Designing a minibinder against a Flavobacterium carbohydrate-binding protein

The target is a carbohydrate-binding protein from Flavobacterium.

Target sequence: MKKIFLLLLLFSLQIVRAQECSPVALPYTEDFESELYNLIPKCTSKEIIAGNSWAVRPHRSGTYNGNVLTYTPCYEQANAWFFSKPIYLAEGHVYKIEYLYGNNAPNTLEKFKVALATKHKPSAATVAVNKHTVKGACLNLGSNHEVCVPQSGIYYIAIKVESDAYQGELYVDELKIWE

Starting binder sequence: SVEVYNPYPAQELTEEEQEEILEQIEIYLEENGLEDLTIEYFMNIGPNIFYVNTEQDEVLVLKYKDGKMVLVK

The predicted pose of the binder on its target:
């Protein structure tokens, strides 16, 4: 009994260890079609401060290509984060970021921000990229072609949803970064 | 058929409870002149709070209170 319980505890600790992932090469595209762990791609992460969680789902109408990163509505105002795979970015270089986004209904309003972060933590999302208010149930292109970092190193594209309570679904797809 | 999602983990709905909630959403729609809306799916998004998506792309947020649905938003 004790020996079996100890083995299960050690096994659980191994499962909890963060899996280190090598930086992905640019151009990097996150199309959300790869193998999922906890409803998001391997080597990505998420954090919920308030509201609901990001999850990859097939899009019902097919407007987005295949699977799409989806925020599901909540009775609380959203403060939920998704972090991409790690990427190496160099100081003095100019990068381009693009993605598709939209909401599901004409009578809801979603809000989200895009940033670059140095860790899988909200407080590390210090390089602002874009801010969006989303309405009209349309397919939109988000872009910033003049992204720079203050120091060379490992970054993560961070997506924060901050929609008010009782809104609808928010979609993000085809997240790209290149030089 | 109407799909049901339960992203709010503190209130898991049984199949019977899901059927009751669907019935009450339909009663709400009929009583409020919204019978032309066709429910596509609903989600439990908070304590007795349901997000209702329709085939007409209209969205309602209803709270189940004292045996009936009340509009939240």
């Amino acid at each position: 009994m004790k020996k079996i319980f100890l083995l299960l505890l050690l096994f659980s600790l191994q499962i909890v260890r963060a899996q280190e992932c090598s930086p992905v090469a640019l151009p990097y595209t996150e199309d959300f079609e790869s193998e999922l762990y906890n409803l998001i791609p391997k080597c990505t992460s998420k954090e919920i401060i308030a509201g609901n969680s990001w999850a990859v789902r097939p899009h019902r109408s097919g407007t987005y290509n295949g699977n799409v990163l989806t925020y599901t509505p909540c009775y609380e105002q959203a403060n939920a984060w998704f972090f991409s795979k790690p990427i190496y970015l160099a100081e003095g270089h100019v990068y381009k970021i693009e993605y598709l986004y939209g909401n599901n209904a004409p009578n809801t309003l979603e809000k989200f921000k895009v940033a670059l972060a140095t860790k899988h933590k909200p407080s590390a999302a210090t390089v602002a990229v874009n801010k969006h208010t989303v309405k009209g149930a349309c397919l939109n292109l988000g872009s910033n072609h003049e992204v720079c970092v203050p120091q060379s190193g490992i970054y993560y594209i961070a997506i924060k949803v901050e929609s008010d309570a009782y809104q609808g679904e928010l979609y993000v797809d085809e997240l790209k970064i290149w030089e | 058929s109407v799909e049901v999602y339960n992203p709010y983990p503190a209130q898991e709905l049984t199949e019977e409870e899901q059927e009751e909630i669907l019935e009450q959403i339909e009663i709400y729609l009929e009583e409020n002149g919204l019978e032309d809306l066709t429910i596509e799916y609903f989600m439990n998004i908070g304590p007795n709070i349901f997000y209702v998506n329709t085939e007409q792309d209209e969205v309602l947020v209803l709270k189940y209170k004292d045996g009936k649905m009340v509009l939240v938003k």

All structures and outcomes described here are computed predictions, and none has been measured.

The first candidate is V61F/V72I. Both binder valines sit on strands and rest against the target's Y166. For this variant, the predicted binding affinity improves, and it becomes the incumbent, the best design so far. I72 stays on Y166, while F61 reaches the target's P73 and Q167 as well. The larger ring plausibly fills space that valine left open, though either mutation could contribute.

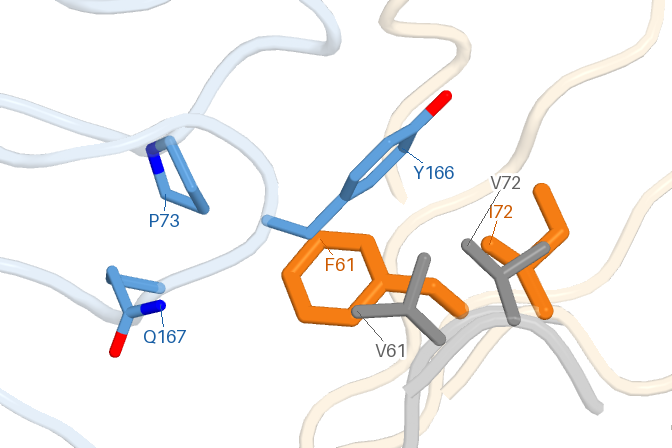
V61F/V72I beside target P73, Y166 and Q167, with old side chains gray, new ones orange and target residues blue. Only one of the repeated predictions is pictured each time, with dashes for its possible hydrogen bonds; the discussion ignores those that don't recur across predictions.

Next comes I45S/Y51L. The binder's I45 lies against target P73 and C74, and its Y51, on the neighboring strand, touches P73 and hydrogen-bonds to target N104 and E169. Built from the incumbent, this variant is predicted to be much the weaker binder. It cannot be placed reliably on the target, so there are no new contacts to read. Losing nonpolar bulk and the tyrosine hydroxyl together probably removes too much support.

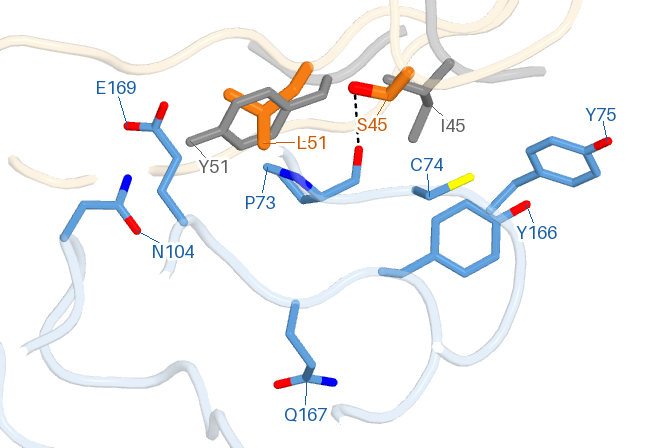
I45S/Y51L with target P73, C74, N104 and E169.

I45V/Y51D changes the same two residues flanking target P73. The takeaway is that predicted binding deteriorates. V45 keeps P73 and makes a backbone hydrogen bond with target Y75, but loses C74, while D51 only grazes the surface. Aspartate seems too short to replace tyrosine, and its charge may be unwelcome near target E169.

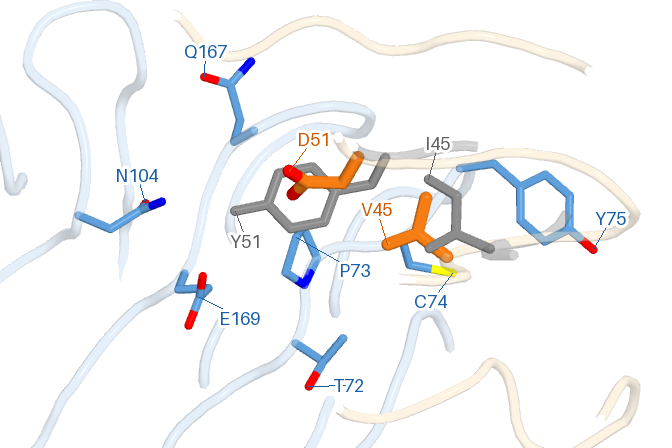
I45V/Y51D with target P73, C74, N104 and E169.

F50Y/F61V alters a strand residue with no lasting target contact and removes the ring touching target P73, Y166 and Q167. Here the computed affinity declines. Y50 makes no steady contact either, and V61 retains only Y166. Interactions that arrived with the first candidate also vanish, including the hydrogen bond from binder Y51 to target E169. This points to F61 as useful, although an effect of F50Y cannot be excluded.

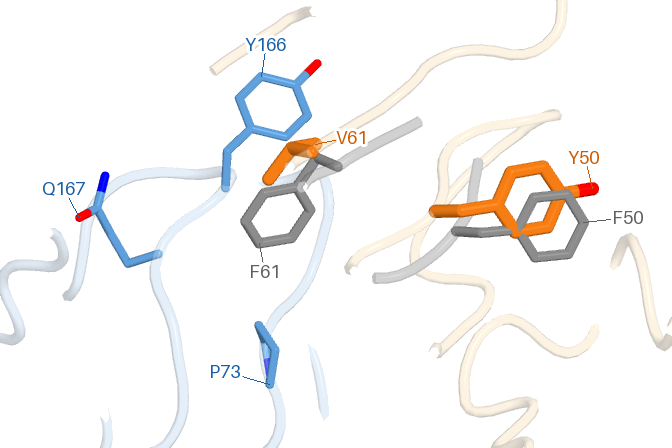
F50Y/F61V with target P73, Y166 and Q167.

In G46S/I72L, the binder's glycine only brushes target Y75, and its isoleucine leans on target Y166. The variant is expected to bind more weakly than the incumbent. S46 now meets Y75 and L72 keeps Y166, but binder P47 and I49 both lose Y75. A side chain at 46 may disturb the turn that positions them.

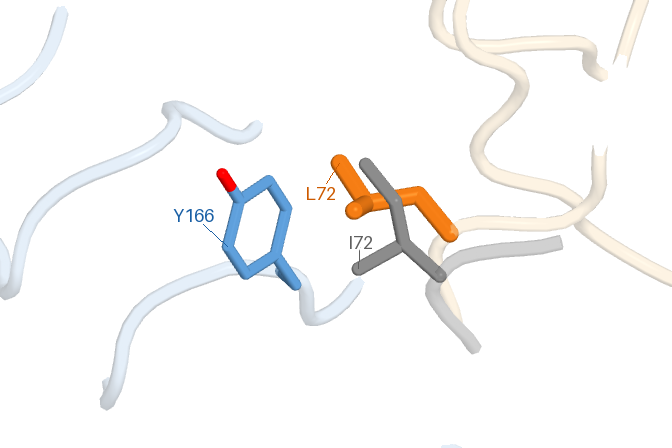
I72L with target Y166.

I45Y/N53K replaces the isoleucine on target P73 and C74, along with a strand asparagine that hydrogen-bonds to target E169. In the prediction, binding deteriorates. Y45 hydrogen-bonds to target N52 and the P73 backbone, while K53 touches E169 without forming a salt bridge. Meanwhile, binder P47 and I49 leave target Y75, and binder Y51 loses its bond to N104. The bulky ring may win its contacts by displacing its neighbors.

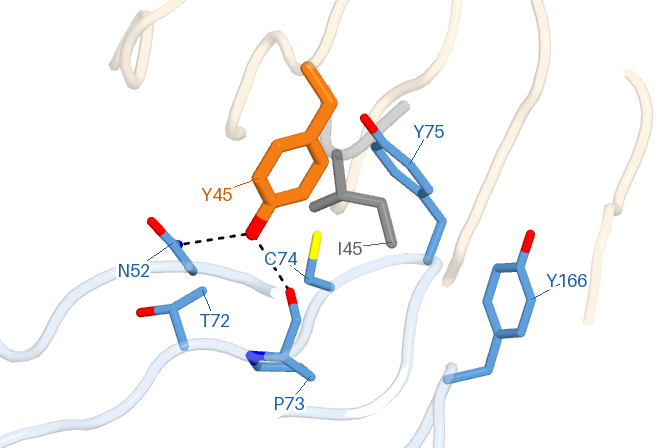
I45Y with target N52, P73, C74 and Y75.

I49F/N53S changes the strand isoleucine resting on target Y75 and the asparagine bonded to target E169. For this pair, the modelled affinity declines. F49 spans Y75 and Y166, but S53 merely skims target N104, and binder Y51 loses its hydrogen bond to E169. The extra aromatic contact apparently fails to offset the weakened polar network.

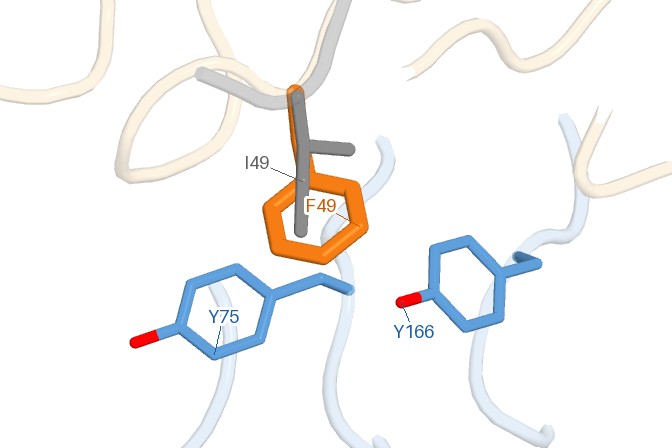
I49F with target Y75 and Y166.

P7T/D57G involves two marginal contacts: the binder's loop proline grazes target N52, and its strand aspartate grazes target N104, A105 and P106. This variant is the stronger binder in the prediction, and both mutations carry forward. T7 and G57 still make only glancing contact, so the interface does not explain the gain. Removing a charge at the rim or freeing the backbone might help.

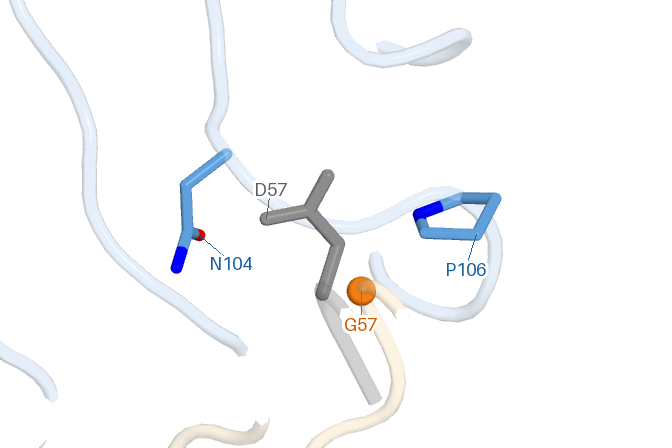
D57G with target N104 and P106.

V59A/F61P alters one binder strand twice, where V59 sits against target A105 and F61 against P73, Y166 and Q167. The takeaway is that predicted binding deteriorates sharply. A59 gives up A105, though its backbone bonds to target N107, and P61 holds only Y166. Both side chains shrink, and proline, lacking a backbone NH, probably disrupts the sheet too.

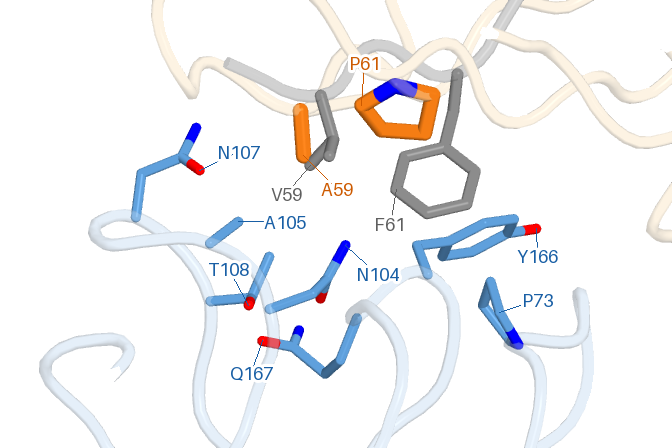
V59A/F61P with target P73, A105, N107, Y166 and Q167.

M43Q/Y51K replaces a strand methionine touching target T72 and the tyrosine linking target P73, N104 and E169. The computed affinity declines steeply. Q43 and K51 both settle against P73, and the tyrosine's hydrogen bonds are gone. Lysine might seem a natural partner for E169, yet no salt bridge forms, which suggests that ring shape and hydroxyl placement matter more here than complementary charge.

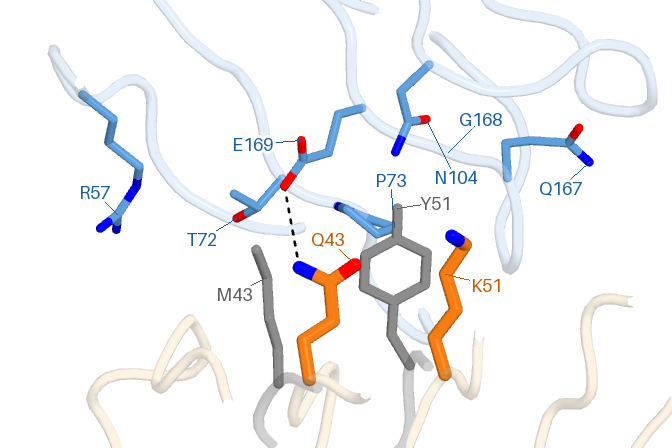
M43Q/Y51K with target T72, P73, N104 and E169.

Y51I/K73P changes that tyrosine together with the binder's last residue, a lysine that lies along target Y166 and hydrogen-bonds to its backbone. Against the incumbent, this is predicted to be the weaker binder. I51 keeps target P73 but cannot bond to N104 or E169, and the new proline has no steady contact. Nonpolar bulk alone seems insufficient at 51, although the lost lysine may share the blame.

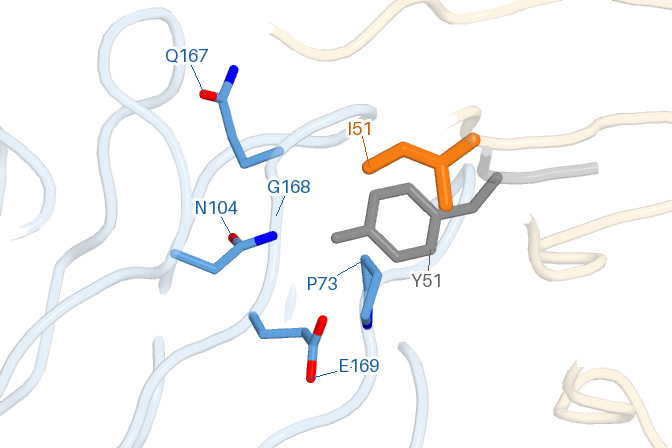
Y51I with target P73, N104 and E169.

In E40L/N53Y, the binder's strand glutamate forms a salt bridge with target R60, while its asparagine, in the present incumbent, only brushes target N104 and E169. Predicted binding improves, making this the new incumbent. L40 scarcely reaches R60, but Y53 lies against N104 and hydrogen-bonds to its backbone. Tyrosine's reach is the likelier source of the gain, though neither mutation is tested alone. The salt bridge appears dispensable in this combination.

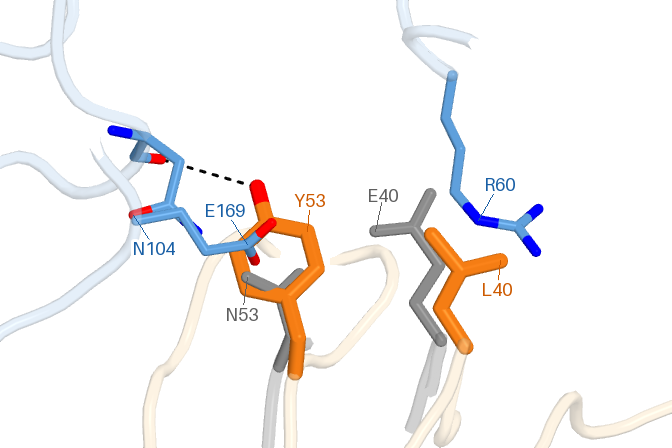
E40L/N53Y with target R60, N104 and E169.

K63E/M69L changes two binder strand residues, neither in lasting contact with the target. For this variant, the predicted affinity holds about steady, and the incumbent stays. E63 and L69 remain out of contact, which probably explains why even a charge reversal matters so little.

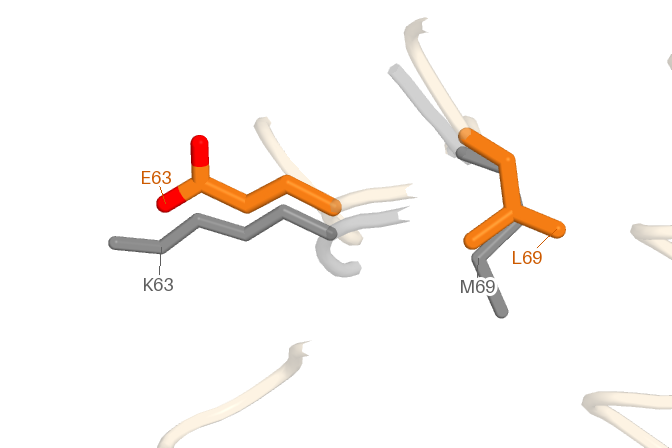
K63E/M69L, with no target residue near enough to draw.

A10D/V70E puts acids at a loop position and a strand position, where neither old residue steadily touches the target. The variant is expected to be neither clearly stronger nor weaker, and it is not kept. The new side chains also stay off the interface, where added negative charge seems tolerated.

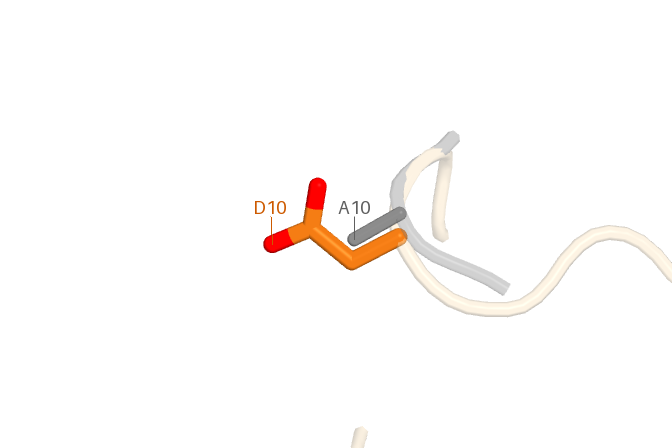
A10D, with no target residue near enough to draw.

F61Y/I72Y changes two binder residues that share target Y166, with F61 also touching P73 and Q167. The takeaway is a large deterioration in predicted binding. Y61 trades P73 for C74 and bonds to the Q167 backbone, while Y72 touches both Y75 and Y166. These contacts look attractive and do not explain the drop. Two tyrosines may crowd the site and shift the binder, whose T7 loses a hydrogen bond to target N52.

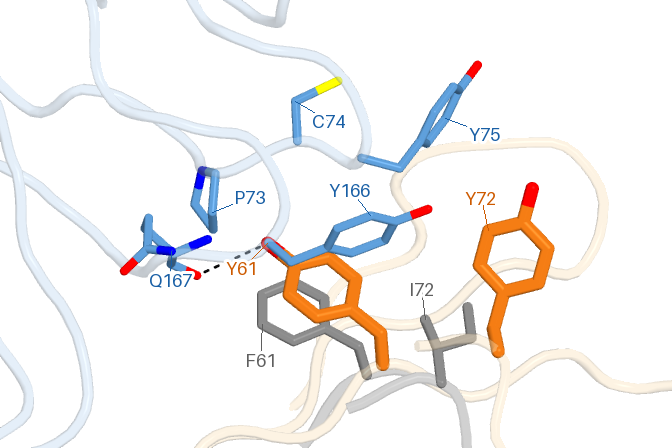
F61Y/I72Y with target P73, C74, Y75, Y166 and Q167.

I45L/P47W replaces the isoleucine on target P73 and C74 and the loop proline on target Y75. The modelled affinity falls a long way. W47 touches and hydrogen-bonds to Y75, but L45 also moves to Y75, abandoning P73 and C74. Leucine branches farther from the backbone than isoleucine and may fit poorly, while losing proline may loosen the turn.

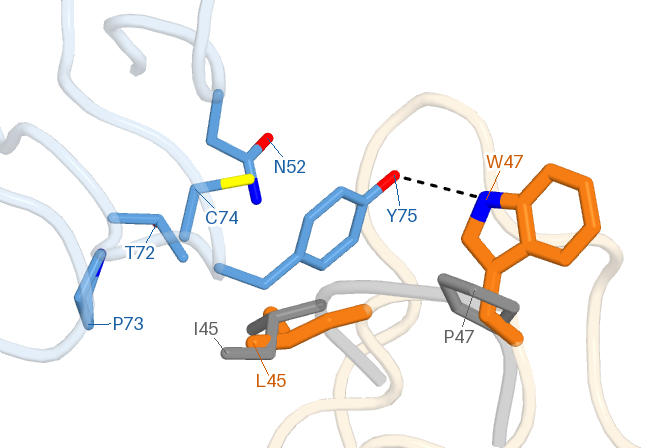
I45L/P47W with target P73, C74 and Y75.

I45L/I49E changes the binder isoleucines that cover target P73, C74 and Y75. This variant is predicted to be far weaker than the incumbent. L45 and E49 only graze the target, and binder P47 loses Y75 too. Glutamate is probably a poor partner for that aromatic surface. Both candidates containing L45 fare badly, though each carries a second mutation.

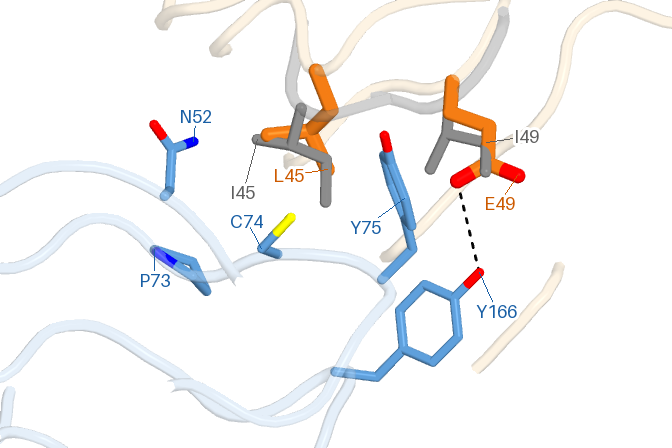
I45L/I49E with target P73, C74, Y75 and Y166.

The best design overall is the incumbent carrying P7T/E40L/N53Y/D57G/V61F/V72I. It is predicted to bind far better than the starting design, with a confidently modelled interface.

Final binder sequence: SVEVYNTYPAQELTEEEQEEILEQIEIYLEENGLEDLTILYFMNIGPNIFYVYTEQGEVLFLKYKDGKMVLIK

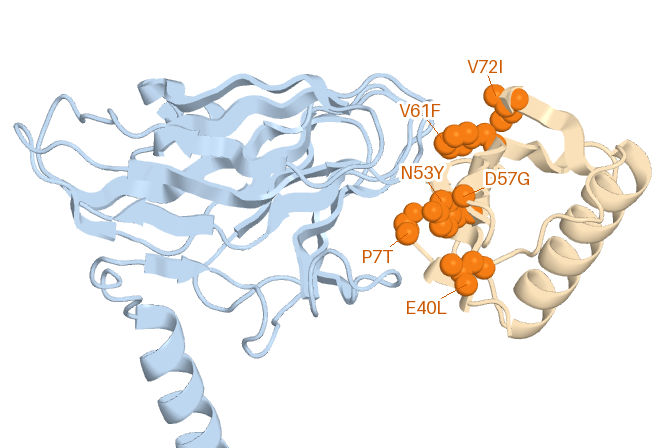
The final complex, with the target pale blue, the binder pale orange and side chains that differ from the start as orange spheres.

The predictions favor a binder whose strands cover the target's P73, C74, Y75 and Y166 with closely fitted, mostly nonpolar side chains. On the binder, that means isoleucine at 45 and 49, glycine and proline at 46 and 47, phenylalanine at 61, and I72 and K73 against Y166. Binder M43 and V59 extend the coverage to target T72 and A105.

For the polar surface nearby, the predictions favor tyrosines, which combine ring contact with hydrogen bonding. Binder Y51 links target N104 and E169, and every candidate replacing it falls behind. Binder Y53 engages the N104 backbone, and Y41 meets target R60 and E169. At the rim, binder E3 and Y5 bond to R60, and T7 to target N52.

Because the mutations come in pairs, these preferences remain inferences. They argue against changing the shape at binder position 45, placing charge at 49 or 51, putting proline at 61, or fitting tyrosines at both 61 and 72. Noncontacting positions such as 10, 63, 69 and 70 appear to tolerate change but offer no clear predicted gain.